The target is the integrase catalytic domain of the Gag-Pro-Pol polyprotein from human T-cell leukemia virus 1.

Target sequence: RGLLPNHIWQGDITHFKYKNTLYRLHVWVDTFSGAISATQKRKETSSEAISSLLQAIAQLGKPSYINTDNGPAYISQDFLSMCTSLAIRHTTHVPYNPTSSGLVERSNGILKTLLYKYFTDRPDLPMDNALSIALWTINHLNVLTHCHKTRWQLHHSPRLQPIPETHSLI

Starting minibinder sequence: MEVTLAEAQQYADSPDDPLMQAWRIIQDLKRKRAANPGTKNGRKQEKWIGLLNEALAARIAIRKAQMAQ

Predicted starting complex, target first:
């Protein structure tokens, strides 16, 4: 969908339940690289959506465009004014786009599967630690079969970086 | 608590590293806040600055721990 890293991101809030606690995972996915940022929050307010987007920016860079549904968190004046202040174009009109919808849905599924696995193996993990480990694994370790690269390798544009050896930019 | 230019540069891989992008966004927000003292917009910008600095500091802390090994 996006032509370059940080061209277009898709945002979504998905639910994850563990030990009678319902977590709201605020997810941002780069539609070129597939790189994922996710933040767990107790609510789906605009304040939490703002926080999740700022955290994603610190991890992935600033997107030119974000696309979300018309959820209350994303249509508030506070959220929209932040997008304007950061020169981010936001669309809430969600034309059906199977590629974009499928990417976010698959990203949510991969993330949740890893979280359930981690908590099955290590029930004592704090949620934030499990989330950090899962995201790092998805972005830096999992190799995409169609291109033989990780999401993180795709996210670092060749124009911005020389082609690195097999190591991440860390 | 506040991430400095020198600190961001020390841990950034390039001028386009998300660390540097986040740091520059913080500076832009600070300029907008200074133009709107005591207003609702100024208070929003203050909150966004805090959140972004916290996220940036957390990422730098991880990078520091990796480099110390």
């Amino acid at each position: 969908r996006g032509l370059l890293p940080n061209h277009i991101w898709q945002g979504d809030i998905t639910h994850f339940k563990y030990k009678n606690t319902l977590y709201r995972l605020h997810v941002w996915v780069d539609t070129f690289s597939g790189a994922i940022s996710a933040t767990q929050k107790r609510k789906e307010t605009s304040s939490e959506a703002i926080s999740s987007l700022l955290q994603a920016i610190a991890q992935l860079g600033k997107p030119s465009y974000i696309n979300t549904d018309n959820g209350p968190a994303y249509i508030s004046q506070d959220f929209l004014s932040m997008c304007t202040s950061l020169a981010i174009r936001h669309t809430t009109h969600v034309p059906y786009n199977p590629t974009s919808s499928g990417l976010v849905e698959r990203s949510n599924g991969i993330l949740k599967t890893l979280l359930y696995k981690y908590f099955t193996d290590r029930p004592d993990l704090p949620m934030d630690n499990a989330l950090s480990i899962a995201l790092w694994t998805i972005n830096h370790l999992n190799v995409l079969t169609h291109c033989h690269k990780t999401r993180w390798q795709l996210h670092h544009s060749p124009r911005l970086q020389p082609i690195p050896e097999t190591h991440s930019l860390i | 608590m506040e991430v400095t230019l020198a600190e961001a540069q020390q841990y950034a891989d390039s001028p386009d590293d998300p660390l540097m992008q986040a740091w520059r966004i913080i500076q832009d927000l600070k300029r907008k806040r200074a133009a709107n003292p005591g207003t609702k917009n100024g208070r929003k910008q203050e909150k966004w600055i805090g959140l972004l600095n916290e996220a940036l500091a957390a990422r730098i802390a991880i990078r520091k721990a990796q480099m110390a090994q």

Every structure and binding effect here is a computational prediction, not a measurement.

Step 1 mutates binder serine 14 to threonine, in a loop where the serine only grazes target Gln161. The mutation is predicted to hurt binding, so the starting design stays. Thr14 has no lasting contact, and binder Pro18, Ala22 and Leu52 each lose packing. The branched side chain may reshape the loop and nudge the helices.

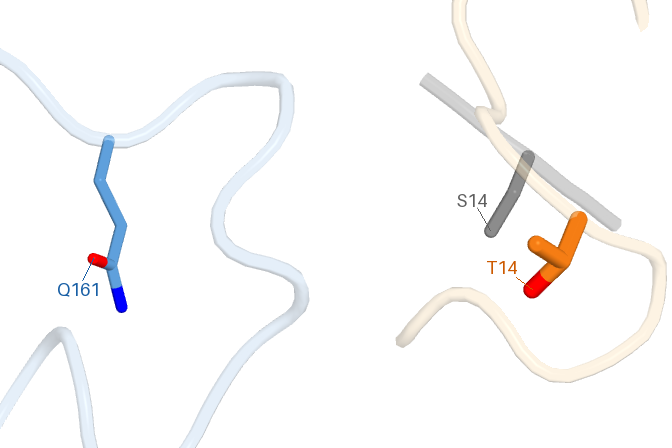
Serine 14 to threonine near target Gln161, with the old side chain gray, the new one orange and the target blue. Only one of the repeated predictions is pictured each time, with dashes for its possible hydrogen bonds; only those that persist from model to model count as bonds in the text.

Step 2 changes binder alanine 55 to leucine, in helix 3, where the alanine rests against target Gln55. According to the prediction, this variant binds worse than the best design so far. Leu55 reaches target Leu54, Gln55 and Ala58, but binder Ala22 and Arg59 lose their contacts with that same Ala58. The added bulk probably props its neighbors away.

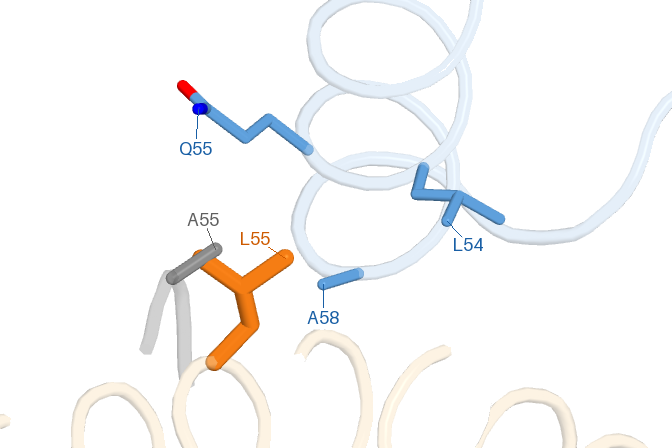
Alanine 55 to leucine, with target Leu54, Gln55 and Ala58.

Step 3 pairs lysine 44 to serine with tryptophan 48 to tyrosine, in binder helix 3. Lys44 forms a salt bridge with target Asp78, and Trp48 lies against target Leu54 and Met82. As modelled, the pair underperforms the best design so far. Ser44 loses the bridge. Tyr48 leaves Leu54, meets target Ile50, Met82 and Ser85, and hydrogen-bonds to the Met82 backbone. Either lost contact could be responsible.

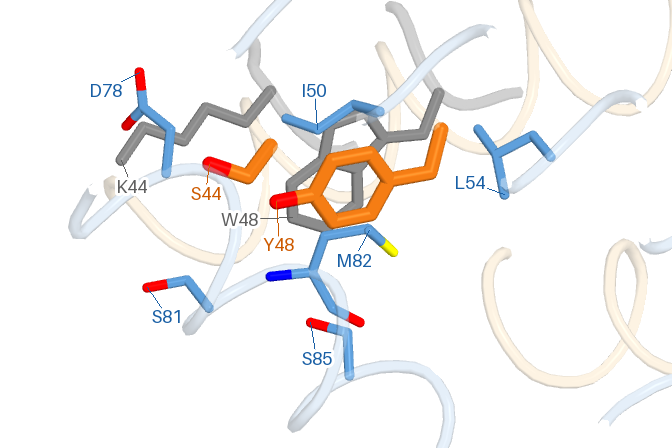
Lysine 44 to serine and tryptophan 48 to tyrosine, with target Ile50, Leu54, Asp78, Met82 and Ser85.

Step 4 combines proline 18 to phenylalanine and alanine 22 to tryptophan, in binder helix 2. Pro18 sits against target Gln59, Leu60 and Gly61, and Ala22 against target Ala58. Predicted affinity declines. The binder shifts, putting Phe18 on target Ile57, Lys62 and Leu86, and Trp22 on Ile57. Two large rings apparently cannot fit where the small residues sit.

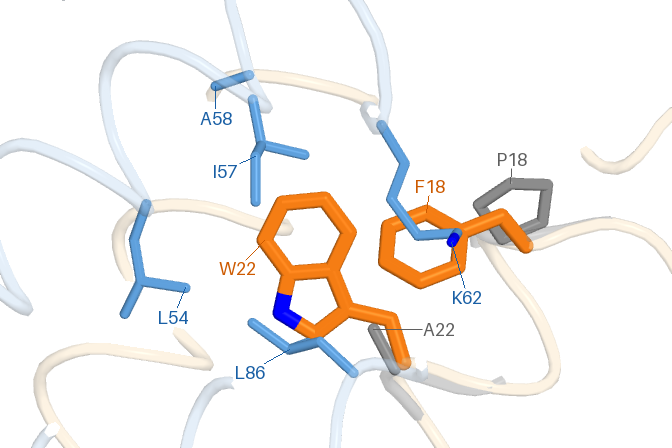
Proline 18 to phenylalanine and alanine 22 to tryptophan near target Ile57, Lys62 and Leu86, with the old binder overlaid on the new pose.

Step 5 mutates binder arginine 63 to lysine, at a helix 3 position with no regular target contact. The computed grip on the target loosens greatly. Lys63 is also out of contact, yet packing rearranges: binder Pro18, Ala22 and Leu51 lose contacts while Trp48 and Leu52 gain others. Nothing at position 63 explains so large an effect.

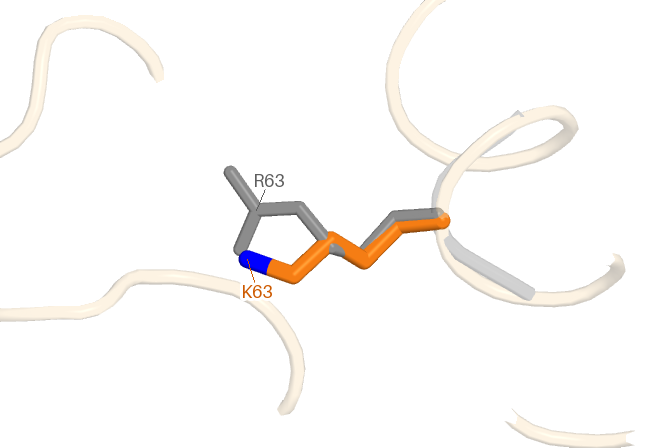
Arginine 63 to lysine, with the old binder overlaid on the new pose and no target residue nearby.

Step 6 takes binder proline 18 to phenylalanine alone, replacing the ring that rests on target Gln59, Leu60 and Gly61. This is predicted to hurt binding badly. The binder can no longer be placed reliably, which suggests that phenylalanine is too bulky here even with Ala22 intact.

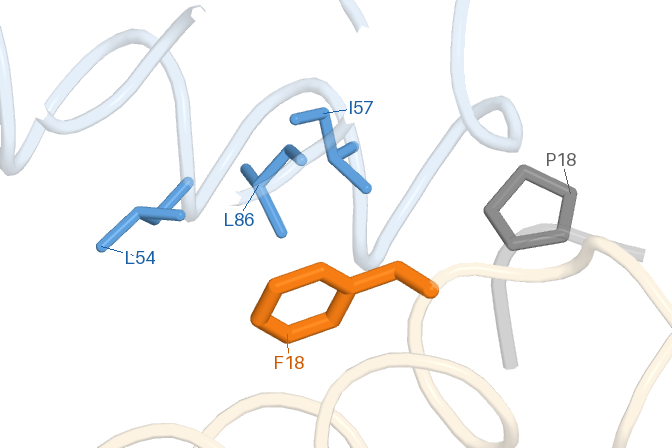
Proline 18 to phenylalanine near target Leu54, Ile57 and Leu86, with the old binder overlaid on the new pose.

Step 7 changes binder glutamine 21 to tryptophan, in helix 2. Gln21 touches target Gly61 and hydrogen-bonds to the backbone of target Lys62. By the prediction, the variant binds about as well as the best design so far, and it is not kept. Trp21 lies across both residues, so packing may compensate for the lost hydrogen bond.

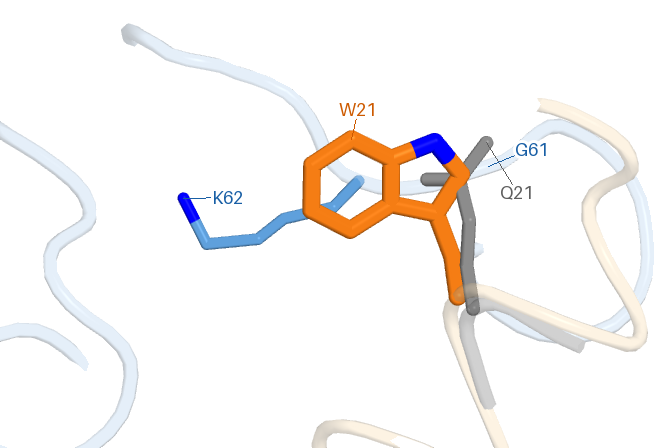
Glutamine 21 to tryptophan, with target Gly61 and Lys62.

Step 8 makes two binder mutations: lysine 32 to glutamine in helix 2, and glutamine 66 to glutamate in helix 3. Lys32 hydrogen-bonds to the backbone of target Ser85, while Gln66 has no stable partner. In the model, the variant far outperforms the best design so far, and both mutations carry forward. Gln32 keeps the backbone bond, adds one to the Ser85 side chain and fits against that residue. Binder Ile25 also gains target Leu86, while Glu66 stays out of contact. An amide can both donate and accept hydrogen bonds, which plausibly suits serine, but the two mutations are not tested separately.

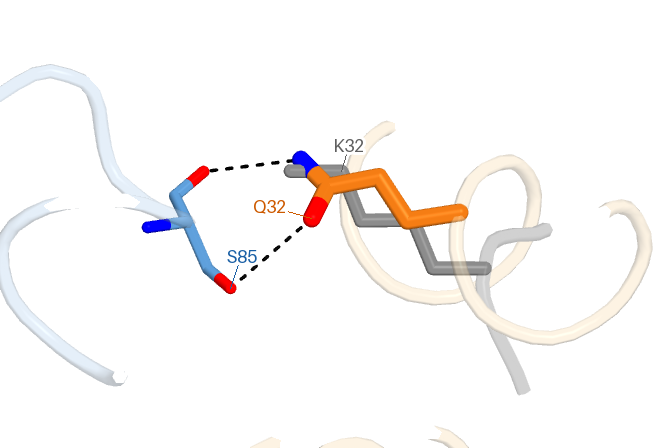
Lysine 32 to glutamine, with target Ser85.

Step 9 combines glutamine 45 to leucine and glycine 50 to lysine, in binder helix 3. Gln45 brushes target Ser85, and Gly50 has no consistent contact. Computed affinity holds roughly steady, and neither mutation is kept. Leu45 still only brushes Ser85 and Lys50 finds no partner, which probably explains the small effect.

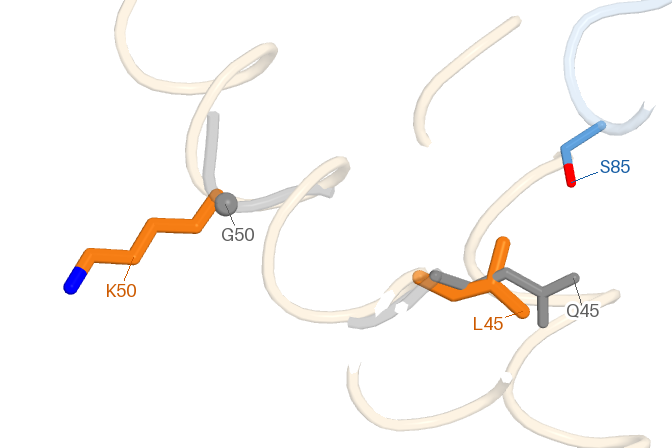
Glutamine 45 to leucine and glycine 50 to lysine, with target Ser85.

Step 10 mutates binder lysine 44 to leucine, at the helix 3 position that forms the salt bridge with target Asp78. The predicted grip tightens slightly, and Leu44 carries forward. It leans against Asp78, while binder Gln45 gains a hydrogen bond to target Ser85 and binder Trp48 regains target Leu54. The charge seems dispensable, perhaps because leucine preserves contact and favors a helix.

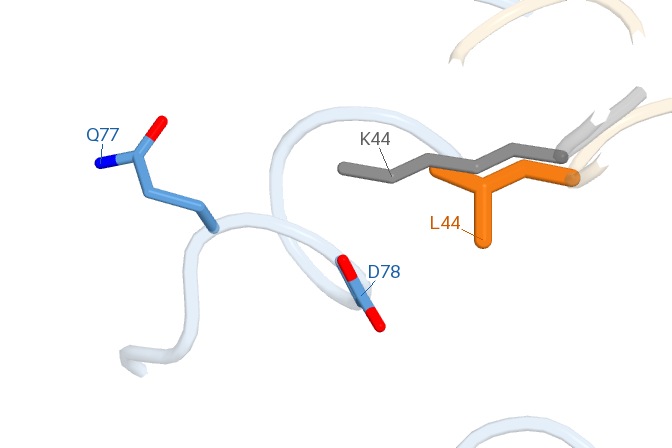
Lysine 44 to leucine, with target Gln77 and Asp78.

Step 11 concerns binder leucine 52 to tryptophan, in helix 3, where the leucine meets target Leu54. The mutation is expected to hurt binding severely. No trustworthy arrangement of the complex emerges, likely because the indole is too large for this hydrophobic contact.

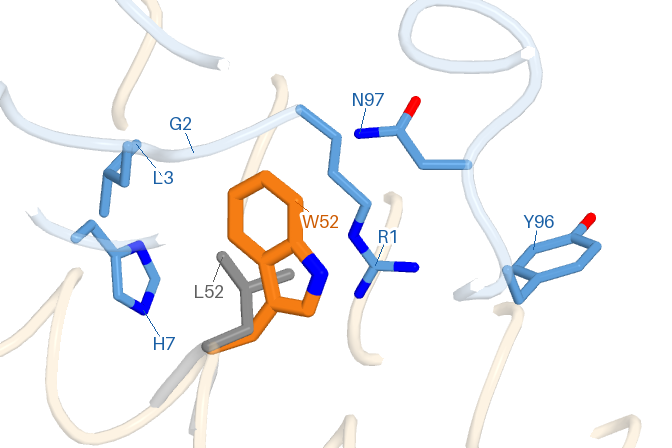
Leucine 52 to tryptophan near target Leu3, His7, Tyr96 and Asn97, with the old binder overlaid on the new pose.

Step 12 joins alanine 22 to isoleucine with isoleucine 25 to glutamate, in binder helix 2. Ala22 touches target Ala58, and Ile25 touches target Lys62 and Leu86. According to the prediction, this variant binds far worse than the best design so far. Its position on the target is uncertain. Crowding at 22, a charge beside hydrophobic Leu86, or both could be the cause.

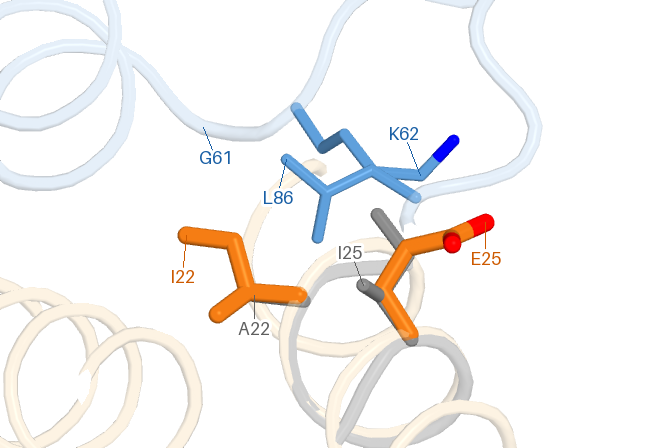
Alanine 22 to isoleucine and isoleucine 25 to glutamate near target Gly61, Lys62 and Leu86, with the old binder overlaid on the new pose.

Step 13 changes binder valine 3 to isoleucine, at a loop position without sustained target contact. Assessed computationally, it underperforms the best design so far. Ile3 is likewise unengaged. Binder Trp48 loses target Ser85, and binder Arg59 trades its packing for a hydrogen bond to the backbone of target Ala58. How position 3 would cause this is unclear.

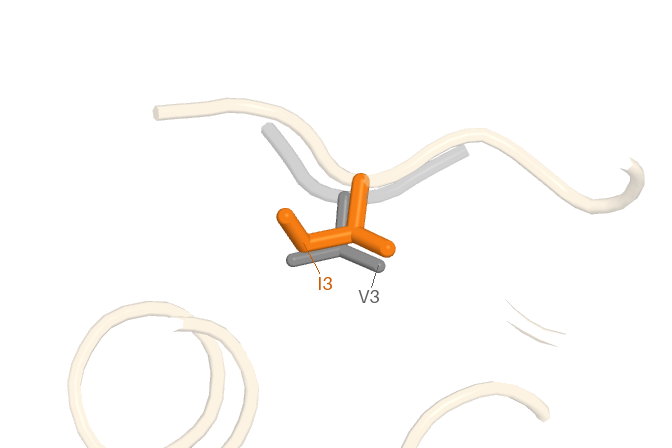
Valine 3 to isoleucine, with no target residue close enough to draw.

Step 14 introduces lysine 40 to tyrosine and glutamine 45 to proline, in binder helix 3. Lys40 skims target Asp78, and Gln45 hydrogen-bonds to target Ser85. Predicted affinity declines steeply. Neither new residue holds a contact, binder Gln32 loses its side-chain bond to Ser85, and binder Leu44 leaves Asp78. Proline lacks a backbone amide hydrogen and may distort the helix, though the tyrosine could contribute.

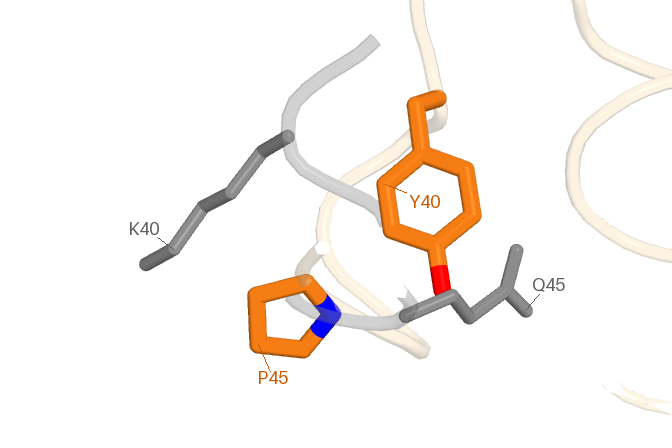
Lysine 40 to tyrosine and glutamine 45 to proline, with the old binder overlaid on the new pose and no target residue nearby.

Step 15 mutates binder tryptophan 48 to histidine, in helix 3. Trp48 now spans target Leu54, Ser81, Met82 and Ser85. The modelled grip loosens. His48 retains only Met82, so the smaller, more polar ring seems unable to cover this patch.

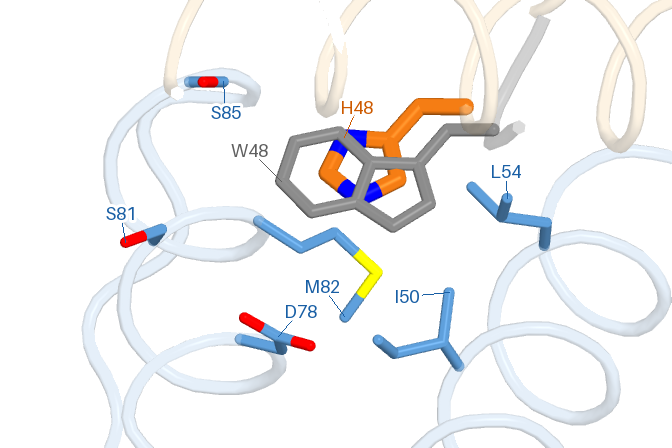
Tryptophan 48 to histidine, with target Leu54, Ser81, Met82 and Ser85.

Step 16 takes up binder leucine 44 to lysine together with tryptophan 48 to tyrosine. Leu44 rests on target Asp78, and Trp48 covers target Leu54, Ser81, Met82 and Ser85. The pair is predicted to hurt binding. Lys44 restores the salt bridge, and Tyr48 hydrogen-bonds to the backbones of Asp78 and Met82 and reaches target Ile50, but gives up Leu54 and Ser81. As in step 3, new polar bonds may not repay the loss of the broad indole, although tyrosine is not tested alone.

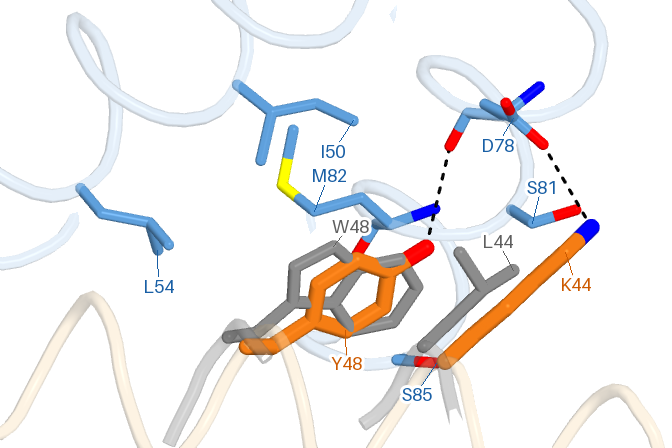
Leucine 44 to lysine and tryptophan 48 to tyrosine, with target Ile50, Leu54, Asp78, Ser81 and Met82.

Step 17 changes binder asparagine 41 to leucine, in helix 3, where the asparagine just reaches target Ser81. By the prediction, the variant binds slightly better than the best design so far, and Leu41 carries forward. It lightly touches target Ser81 and Ser85, with other contacts unchanged. Leucine's stronger preference for helices may matter more than this faint contact.

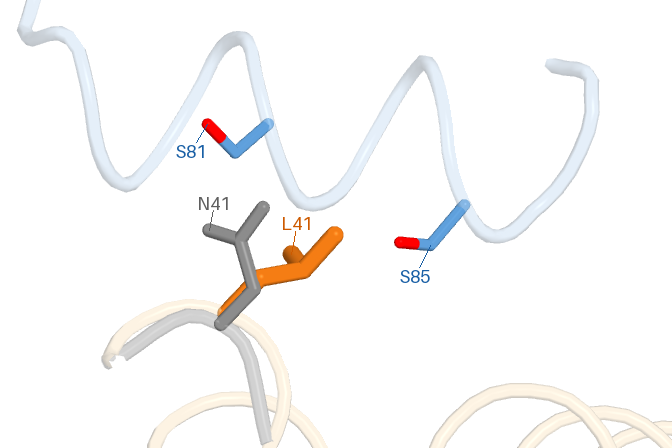
Asparagine 41 to leucine, with target Ser81 and Ser85.

Step 18 pairs glutamine 10 to lysine, in binder helix 1, with arginine 59 to glutamate, in helix 3. Gln10 has no persistent contact, and Arg59 lies along target Ala58 and Gln59. As computed, the variant performs much like the best design so far and is set aside. Lys10 remains unengaged, while Glu59 keeps both contacts and adds a hydrogen bond to target Gln59. Packing may count for more than charge here.

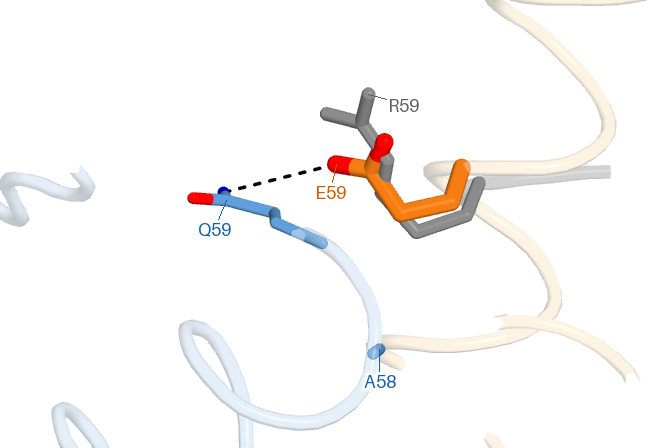
Arginine 59 to glutamate, with target Ala58 and Gln59.

Step 19 mutates binder isoleucine 25 to valine, in helix 2, where the isoleucine meets target Lys62 and Leu86. Predicted affinity holds about steady, and Ile25 stays. Val25 reaches only Lys62, and binder Pro18 and Ala22 lose some packing. New contacts from binder Asp13 and Asp17 to target His156, and from Pro18 to target Trp152, may offset these losses.

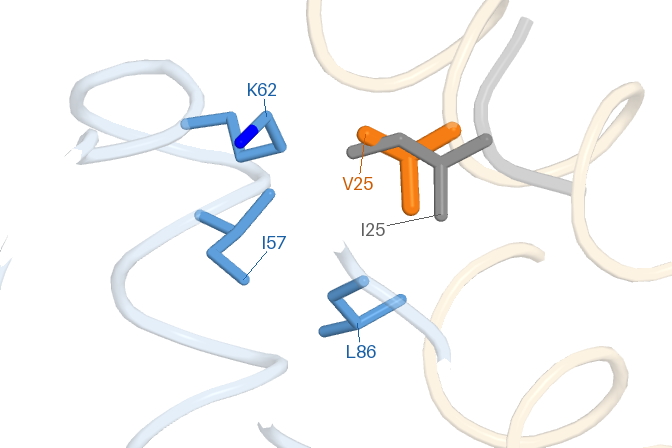
Isoleucine 25 to valine, with target Ile57, Lys62 and Leu86.

The best design overall comes from step 17 and is predicted to bind far better than the start, with a confidently modelled interface. It carries lysine 32 to glutamine, asparagine 41 to leucine, lysine 44 to leucine and glutamine 66 to glutamate.

Final sequence: MEVTLAEAQQYADSPDDPLMQAWRIIQDLKRQRAANPGTKLGRLQEKWIGLLNEALAARIAIRKAEMAQ

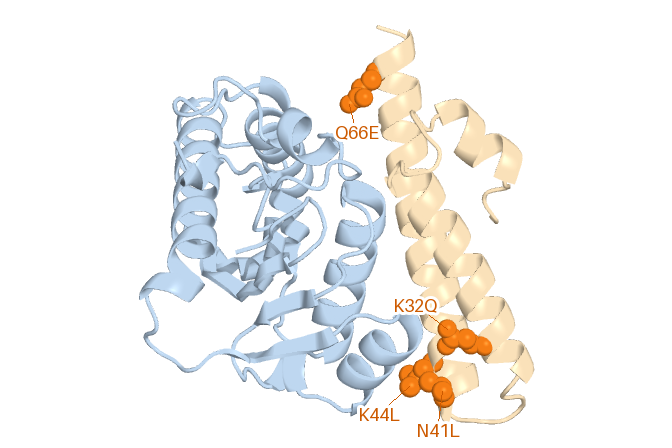
The whole final complex, with the target pale blue, the binder pale orange and the side chains that differ from the start as orange spheres.

The predictions favor a binder that lays two helices across target residues 51 to 62 and 78 to 86. Along target Gln55 to Gly61, they favor compact side chains: binder Pro18, Ala22 and Ala55. Around target Leu54 and Met82, they favor a broad aromatic, binder Trp48, with Leu51 and Leu52 alongside. Binder Ile25 and Leu29 give target Leu86 aliphatic partners, and valine is tolerated at 25.

Target Ser85 suits amides, supplied by binder Gln32 and Gln45, though the large predicted gain belongs to Gln32 and Glu66 jointly, and leucine at 45 is tolerated in the pair tested. Leucine is slightly favored at binder positions 41 and 44, and in the final model binder Lys40 provides the salt bridge to target Asp78. Binder positions 21 and 59 appear more permissive.

The predictions argue against added bulk at binder positions 18, 52 and 55, and against a smaller ring at 48. Bulk at 22, glutamate at 25 and proline at 45 also look unfavorable, though each appears only in a double mutation. Even conservative mutations outside the interface, as at binder positions 3 and 63, can lower predicted binding.